Q: Which surface of the target does the binder cover? The target is a carrier domain-containing protein from Actinomycetes: MSGIVTVVTEAFTRVVGEPPNRGAETTPEDVGSWGSLAHVQLVFEIERVLGIRMAESVLTNRTTVGALIEAAQAAQRAA

The binder is a nanobody, starting from this sequence: QVQLQESGGGLVQAGGSLRLSCAGSGRTSSILIVAWFRQAPGKEREFVSSILWSDGYTVYRDSVKGRFTIARDNAANAVYLQMNSLKPEDTAVYYCAALLYDSVDFYWGQGTQVTVSS

Folding the sequences together gives this model.
Amino acid sequence: MSGIVTVVTEAFTRVVGEPPNRGAETTPEDVGSWGSLAHVQLVFEIERVLGIRMAESVLTNRTTVGALIEAAQAAQRAA
Amino acid sequence: QVQLQESGGGLVQAGGSLRLSCAGSGRTSSILIVAWFRQAPGKEREFVSSILWSDGYTVYRDSVKGRFTIARDNAANAVYLQMNSLKPEDTAVYYCAALLYDSVDFYWGQGTQVTVSS
Repeated sequence: MSGIVTVVTEAFTRVVGEPPNRGAETTPEDVGSWGSLAHVQLVFEIERVLGIRMAESVLTNRTTVGALIEAAQAAQRAA
Repeated sequence: QVQLQESGGGLVQAGGSLRLSCAGSGRTSSILIVAWFRQAPGKEREFVSSILWSDGYTVYRDSVKGRFTIARDNAANAVYLQMNSLKPEDTAVYYCAALLYDSVDFYWGQGTQVTVSS
């Protein structure tokens, strides 16, 4: 069973089209293909794989890969 | 810990080919992703290609698609990057990097110089 970090990292690579090059600090400025559409697709893929529902604010808060990991961790604890 | 060592760099004329190898040692059973990055003088390190360990899914930066091929060699515990139709703009230090599962940070090799002359 893959942990949340692994799920986010794999989903990021598949959906955004390259791995998070600065780890948890990776931002859309670091990875130009991480646009708004890719972000929504990424959130839904994480939710699908983990069987969770993240906070709605995550869809509009495209900040860092670390923030996605934290949001997924928080959603998993609430489940 | 995983340690990575690149090899295969060198000087080649435009249109030529090189094959880079990345040999891993240590905790290689935990590898999730192996990627190649490159850095030209005065530029930031940029993504070139990656391979997911689970199913072999590959990704390439657009400018190298059709010219470069990343492949895993499980018998040799290695990843290689076959670079064909090389151009002067491919000149850079090429780095192998690994992401382990449940880690957000890459482990980096030391780099190997690729120089493409016109």

A: With each chain numbered sequentially, it covers the target's helix face bearing T6, T9, E10, T13 and R14, and the following loop from G17 to A24. Structures and binding effects here are all computed, so experiments might disagree. Mutations are always in the nanobody, and the partners they touch belong to the target.

Q: With the starting design as the baseline, what do L52R, V104S and F106V do?

A: L52 in CDR2 lies against E10 and R14; in CDR3, V104 covers G23 and A24, and F106 covers P19. Predicted affinity is much lower, and no reliable pose emerges. Lost hydrophobic contact and a positive charge beside R14 could both contribute.

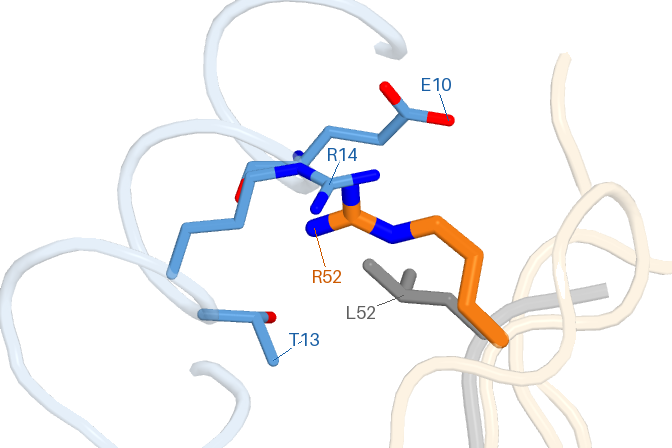
L52R overlaid near E10, T13 and R14, with the old side chain gray, the new one orange and target residues blue. Here and below, any dashes link polar atoms that lie close in one sampled model; the text goes by what most predictions agree on, which may be fewer bonds.

Q: And S50P with Y101L?

A: S50 in CDR2 touches P19, and Y101 in CDR3 rests on T6. The pair is disfavored by the calculation. P50 meets T13, L101 still reaches T6, and neighbors gain contacts, so the contacts don't explain the loss.

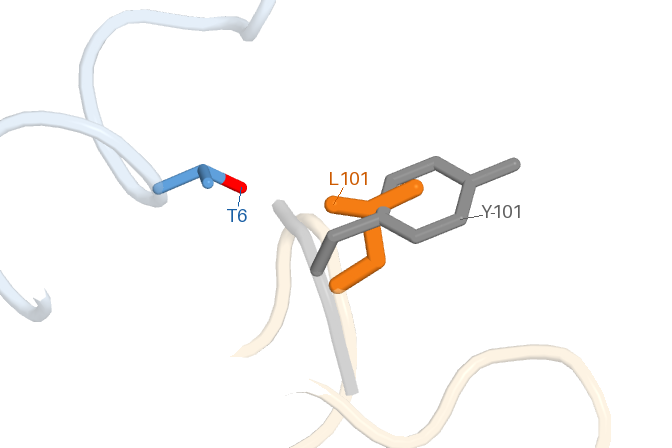
Y101L beside the target's T6.

Q: How do L52D and V104N fare?

A: They replace hydrophobic contacts with E10 and R14, and with G23 and A24. The candidate is predicted to bind far worse. It sits differently, with D52 salt-bridged to R53 and N104's backbone hydrogen-bonded to Q41. Polar groups may suit the original site poorly.

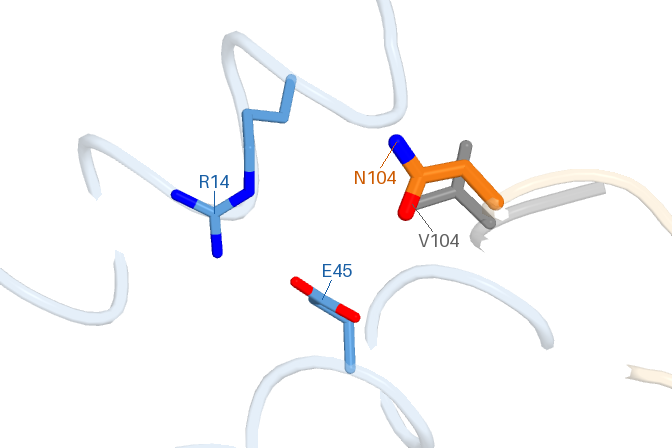
V104N in an overlay with the target's R14 and E45.

Q: What about L32E and Y57I?

A: L32 in CDR1 spans T6, T9 and E10, while Y57 in CDR2 leans on R14. The calculation strongly disfavors this. In a changed pose, E32 meets R48 and I57 has no stable partner. Repulsion from E10 may discourage an acid at 32.

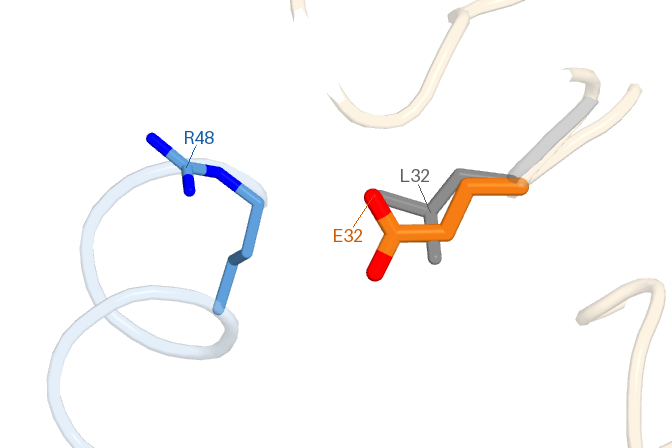
L32E with the target's R48.

Q: What happens with A35G, L52Y and Y101V?

A: A35 in CDR1 grazes P19, L52 contacts E10 and R14, and Y101 contacts T6. Predicted affinity is far lower. With no dependable pose to inspect, the cause is unresolved.

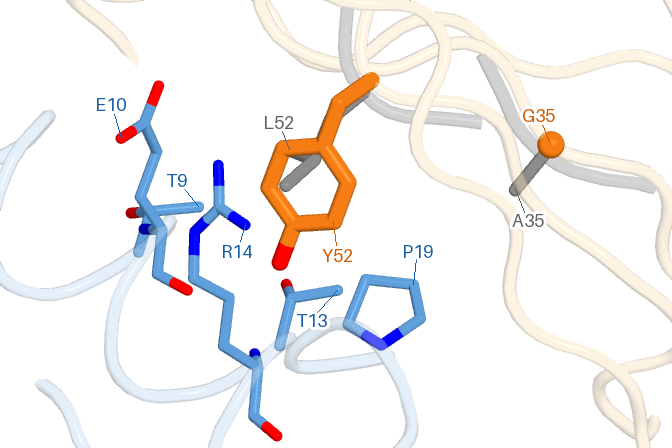
L52Y and A35G overlaid near the target's E10, T13, R14 and P19.

Q: And D55T with D102K?

A: D55 in CDR2 forms a salt bridge with R14. D102 in CDR3 hydrogen-bonds to G3's backbone and, through both side chain and backbone, to T6. This candidate is predicted to bind much worse, and its placement is uncertain. Losing two polar anchors together may be responsible.

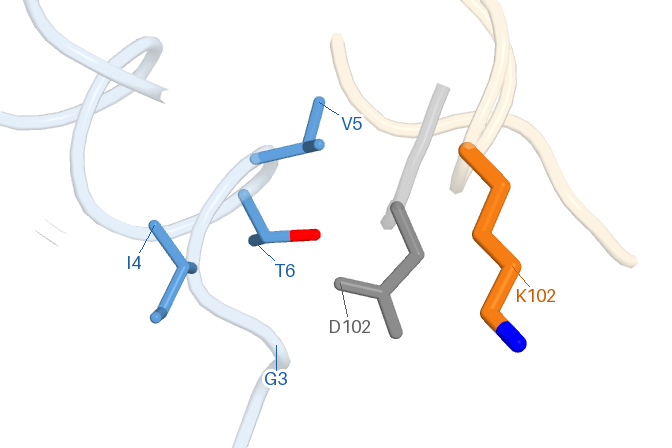
D102K near the target's G3, V5 and T6.

Q: What do I33V, S50D and Y101W bring?

A: I33 in CDR1 sits on T13, S50 on P19 and Y101 on T6. The set is heavily disfavored by the calculation, with no trustworthy pose. An acid against nonpolar P19 could be costly, as could either size change.

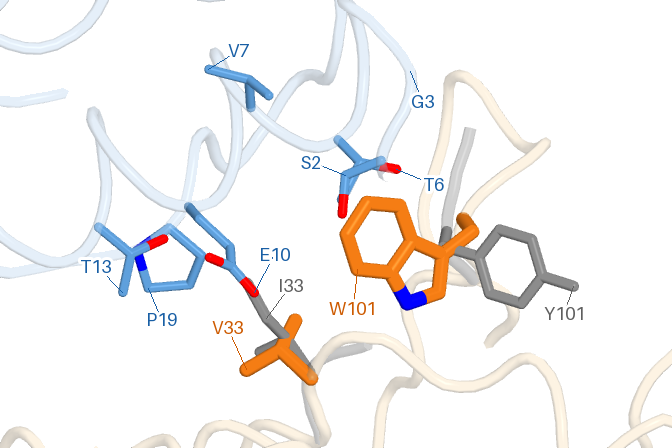
Y101W and I33V overlaid near the target's T6, E10 and T13.

Q: How about L52F with D102G?

A: L52 touches E10 and R14, and D102 bonds to G3 and T6. Predicted affinity is higher, making this the baseline. F52 adds T13 to its partners, while G102 retains only the backbone bond to T6. V104 gains T9, and S50 loosens from P19. The ring may cover the helix better, or glycine may relax CDR3; evidently the aspartate is dispensable here.

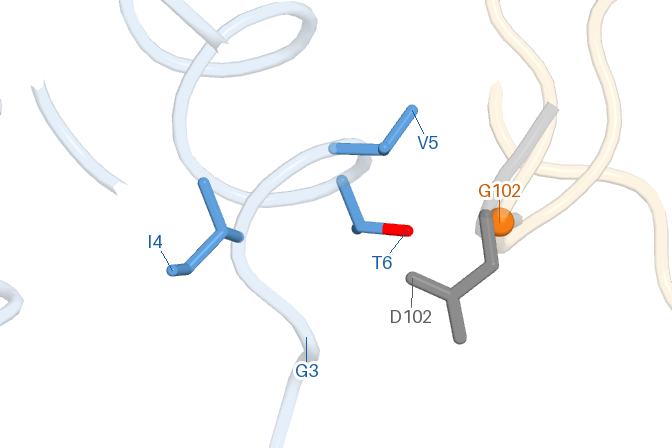
D102G near the target's G3, V5 and T6.

Q: What comes of F52L, S103W and D105G?

A: F52 covers E10, T13 and R14. In CDR3, S103 brushes V5 and T9, and D105 brushes G23 and A24. The result is predicted to bind far worse, without a settled pose. Leucine already serves at 52 in the starting design, so suspicion falls more on the bulky tryptophan or flexible glycine.

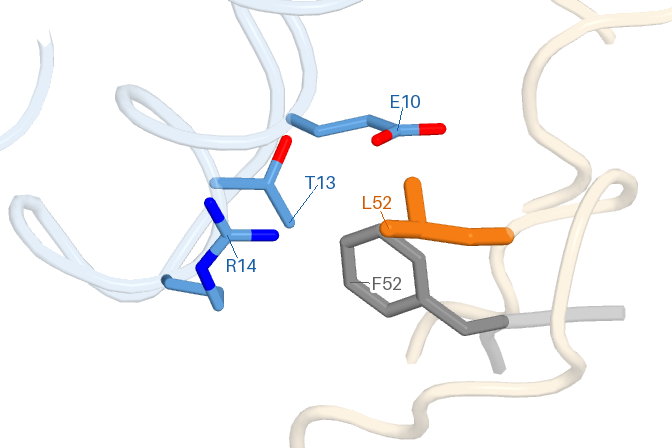
F52L beside the target's E10, T13 and R14.

Q: And Y57R, Y101N and D105G?

A: Y57 rests on R14 and Y101 on T6, while D105 skims G23 and A24. The calculation strongly disfavors them and finds no convincing pose. R57 would face another arginine, suggesting repulsion, though the other mutations may matter too.

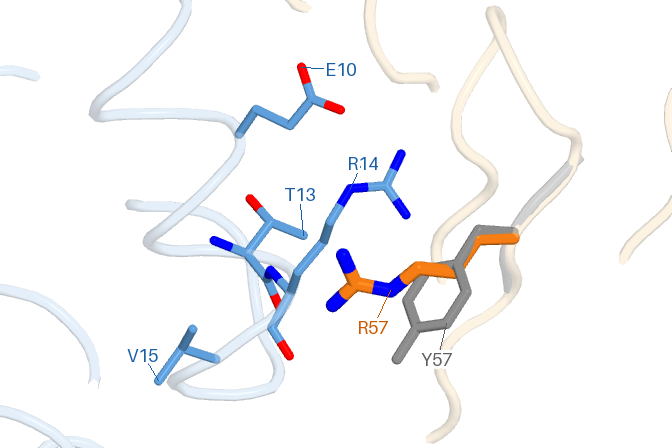
Y57R overlaid near the target's E10, T13 and R14.

Q: What about L32H, Y57D and V104L?

A: In the baseline, L32 touches T6, Y57 touches R14, and V104 touches T9, G23 and A24. The trio is favored by the calculation and joins L52F and D102G in the baseline. H32 covers T6, T9 and E10, hydrogen-bonding to E10. D57 forms a salt bridge with R14. L104 trades T9 for V5 and I69, apparently reaching into a hydrophobic patch. Each change is plausibly helpful, but none is isolated.

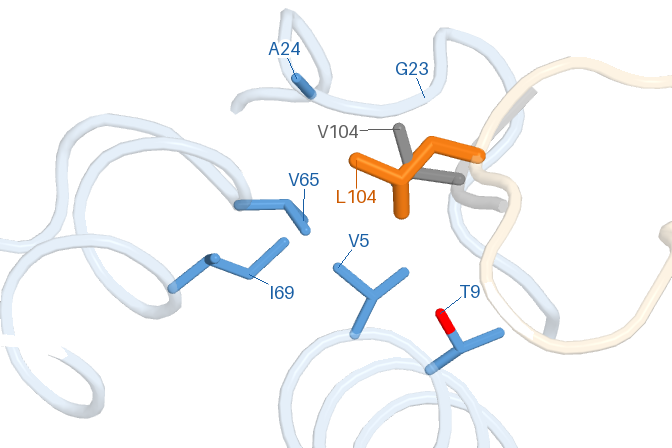
V104L among the target's V5, G23, A24 and I69.

Q: How do F52I and S103N compare?

A: F52 lies across E10, T13 and R14, and S103 just reaches V5 and T9. Predicted affinity is essentially unchanged, so the baseline stays. I52 loses T13, N103 remains peripheral, and the nanobody's D55 comes near the like-charged E10. Position 52 seems to accept a nonpolar side chain without a ring.

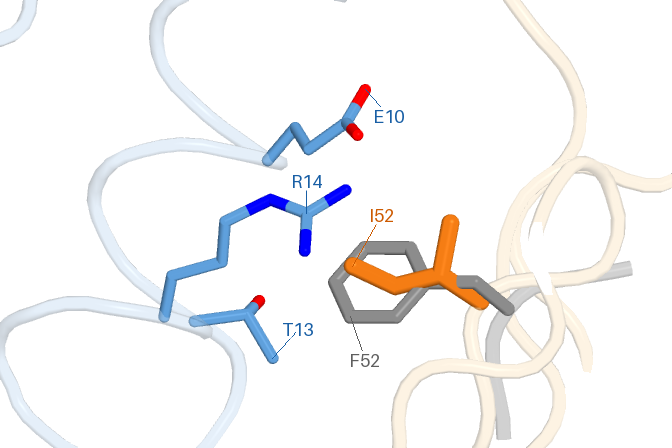
F52I beside the target's E10, T13 and R14.

Q: And S50F with L104M?

A: S50 only skims T13 and P19, while L104 nestles among V5, G23, A24 and I69. The pair is predicted to bind much worse, and no clear pose results. Phenylalanine may crowd position 50, or methionine may fit the patch less well.

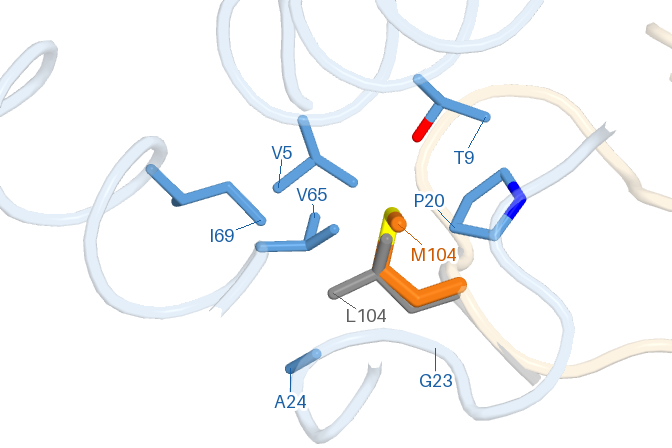
L104M among the target's V5, G23, A24 and I69.

Q: What do Y101G and F106L do?

A: They replace the rings resting on T6 and P19. Predicted affinity is much lower. G101 makes a backbone hydrogen bond to T6, but G102 loses its own; L106 shifts to N21, and H32 leaves T9. Despite new contacts nearby, the smaller residues probably support CDR3 less well.

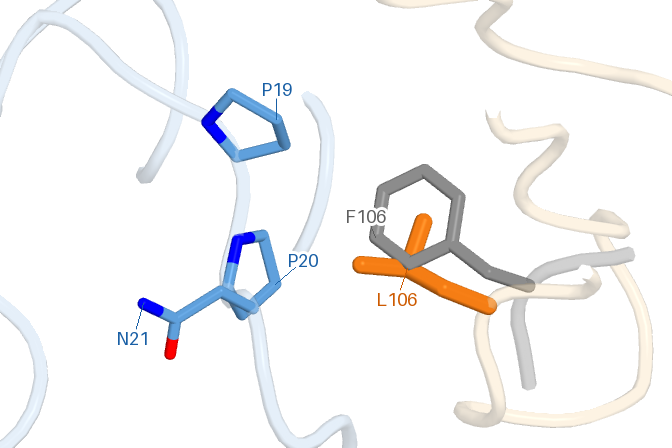
F106L near the target's P19, P20 and N21.

Q: What about D57E, L99I and G102K?

A: D57 pairs with R14, L99 in CDR3 grazes T9, and G102's backbone bonds to T6. This is strongly disfavored by the calculation. E57 preserves the salt bridge and I99 meets P19, but K102 merely brushes V5. The lost backbone bond is a likely cause, and both candidates carrying K102 fare badly in the predictions.

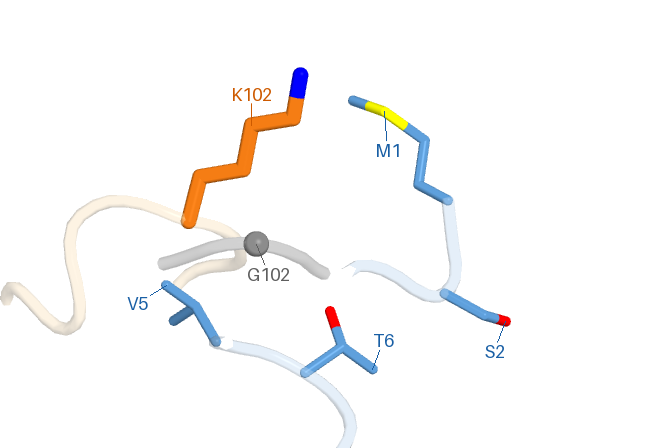
G102K near the target's S2, V5 and T6.

Q: And H32D, F52R and L104S?

A: H32 bonds to E10 and covers T6 and T9, F52 spans E10, T13 and R14, and L104 fills the patch by V5 and I69. The candidate is predicted to bind worse. The nanobody relocates: D32 has no lasting partner, R52 pairs with E47 beside the like-charged R53, and S104's backbone bonds to Q41. The original site probably needs the packing these mutations remove.

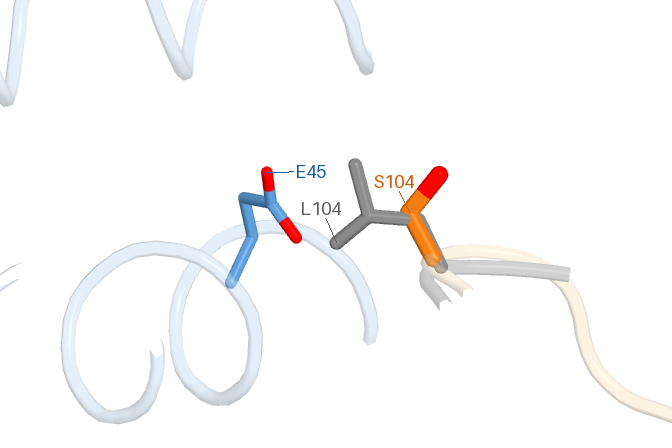
L104S in an overlay with the target's E45.

Q: Which design comes out best overall?

A: The one carrying L32H, L52F, Y57D, D102G and V104L. Its predicted affinity is far higher than the starting design's, and its interface is modelled with confidence: QVQLQESGGGLVQAGGSLRLSCAGSGRTSSIHIVAWFRQAPGKEREFVSSIFWSDGDTVYRDSVKGRFTIARDNAANAVYLQMNSLKPEDTAVYYCAALLYGSLDFYWGQGTQVTVSS

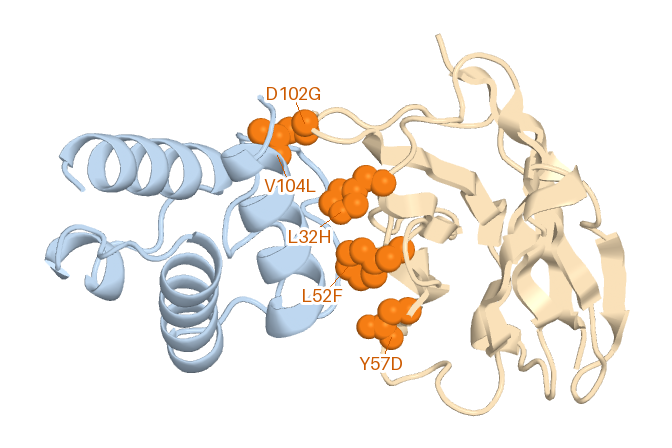
The final complex, with the target pale blue, the nanobody pale orange and side chains that differ from the start as orange spheres.

Q: What does this target want from a binder?

A: Along the helix, the predictions favor histidine at nanobody position 32 to bond with E10, phenylalanine or isoleucine at 52, and aspartates at 55 and 57 around R14. In CDR3, they favor tyrosine at 101 against T6, glycine at 102 with its backbone bond to T6, leucine at 104 reaching V5 and I69, and phenylalanine at 106 over P19. The nanobody's I33 also covers T13, while F37, F47 and V59 line the target's loop.

The predictions argue against acids at 32, charges at 52, arginine at 57, lysine at 102, small polar residues at 104, and replacing S50 or Y101. Because every candidate combines mutations, these preferences are inferences from groups of changes.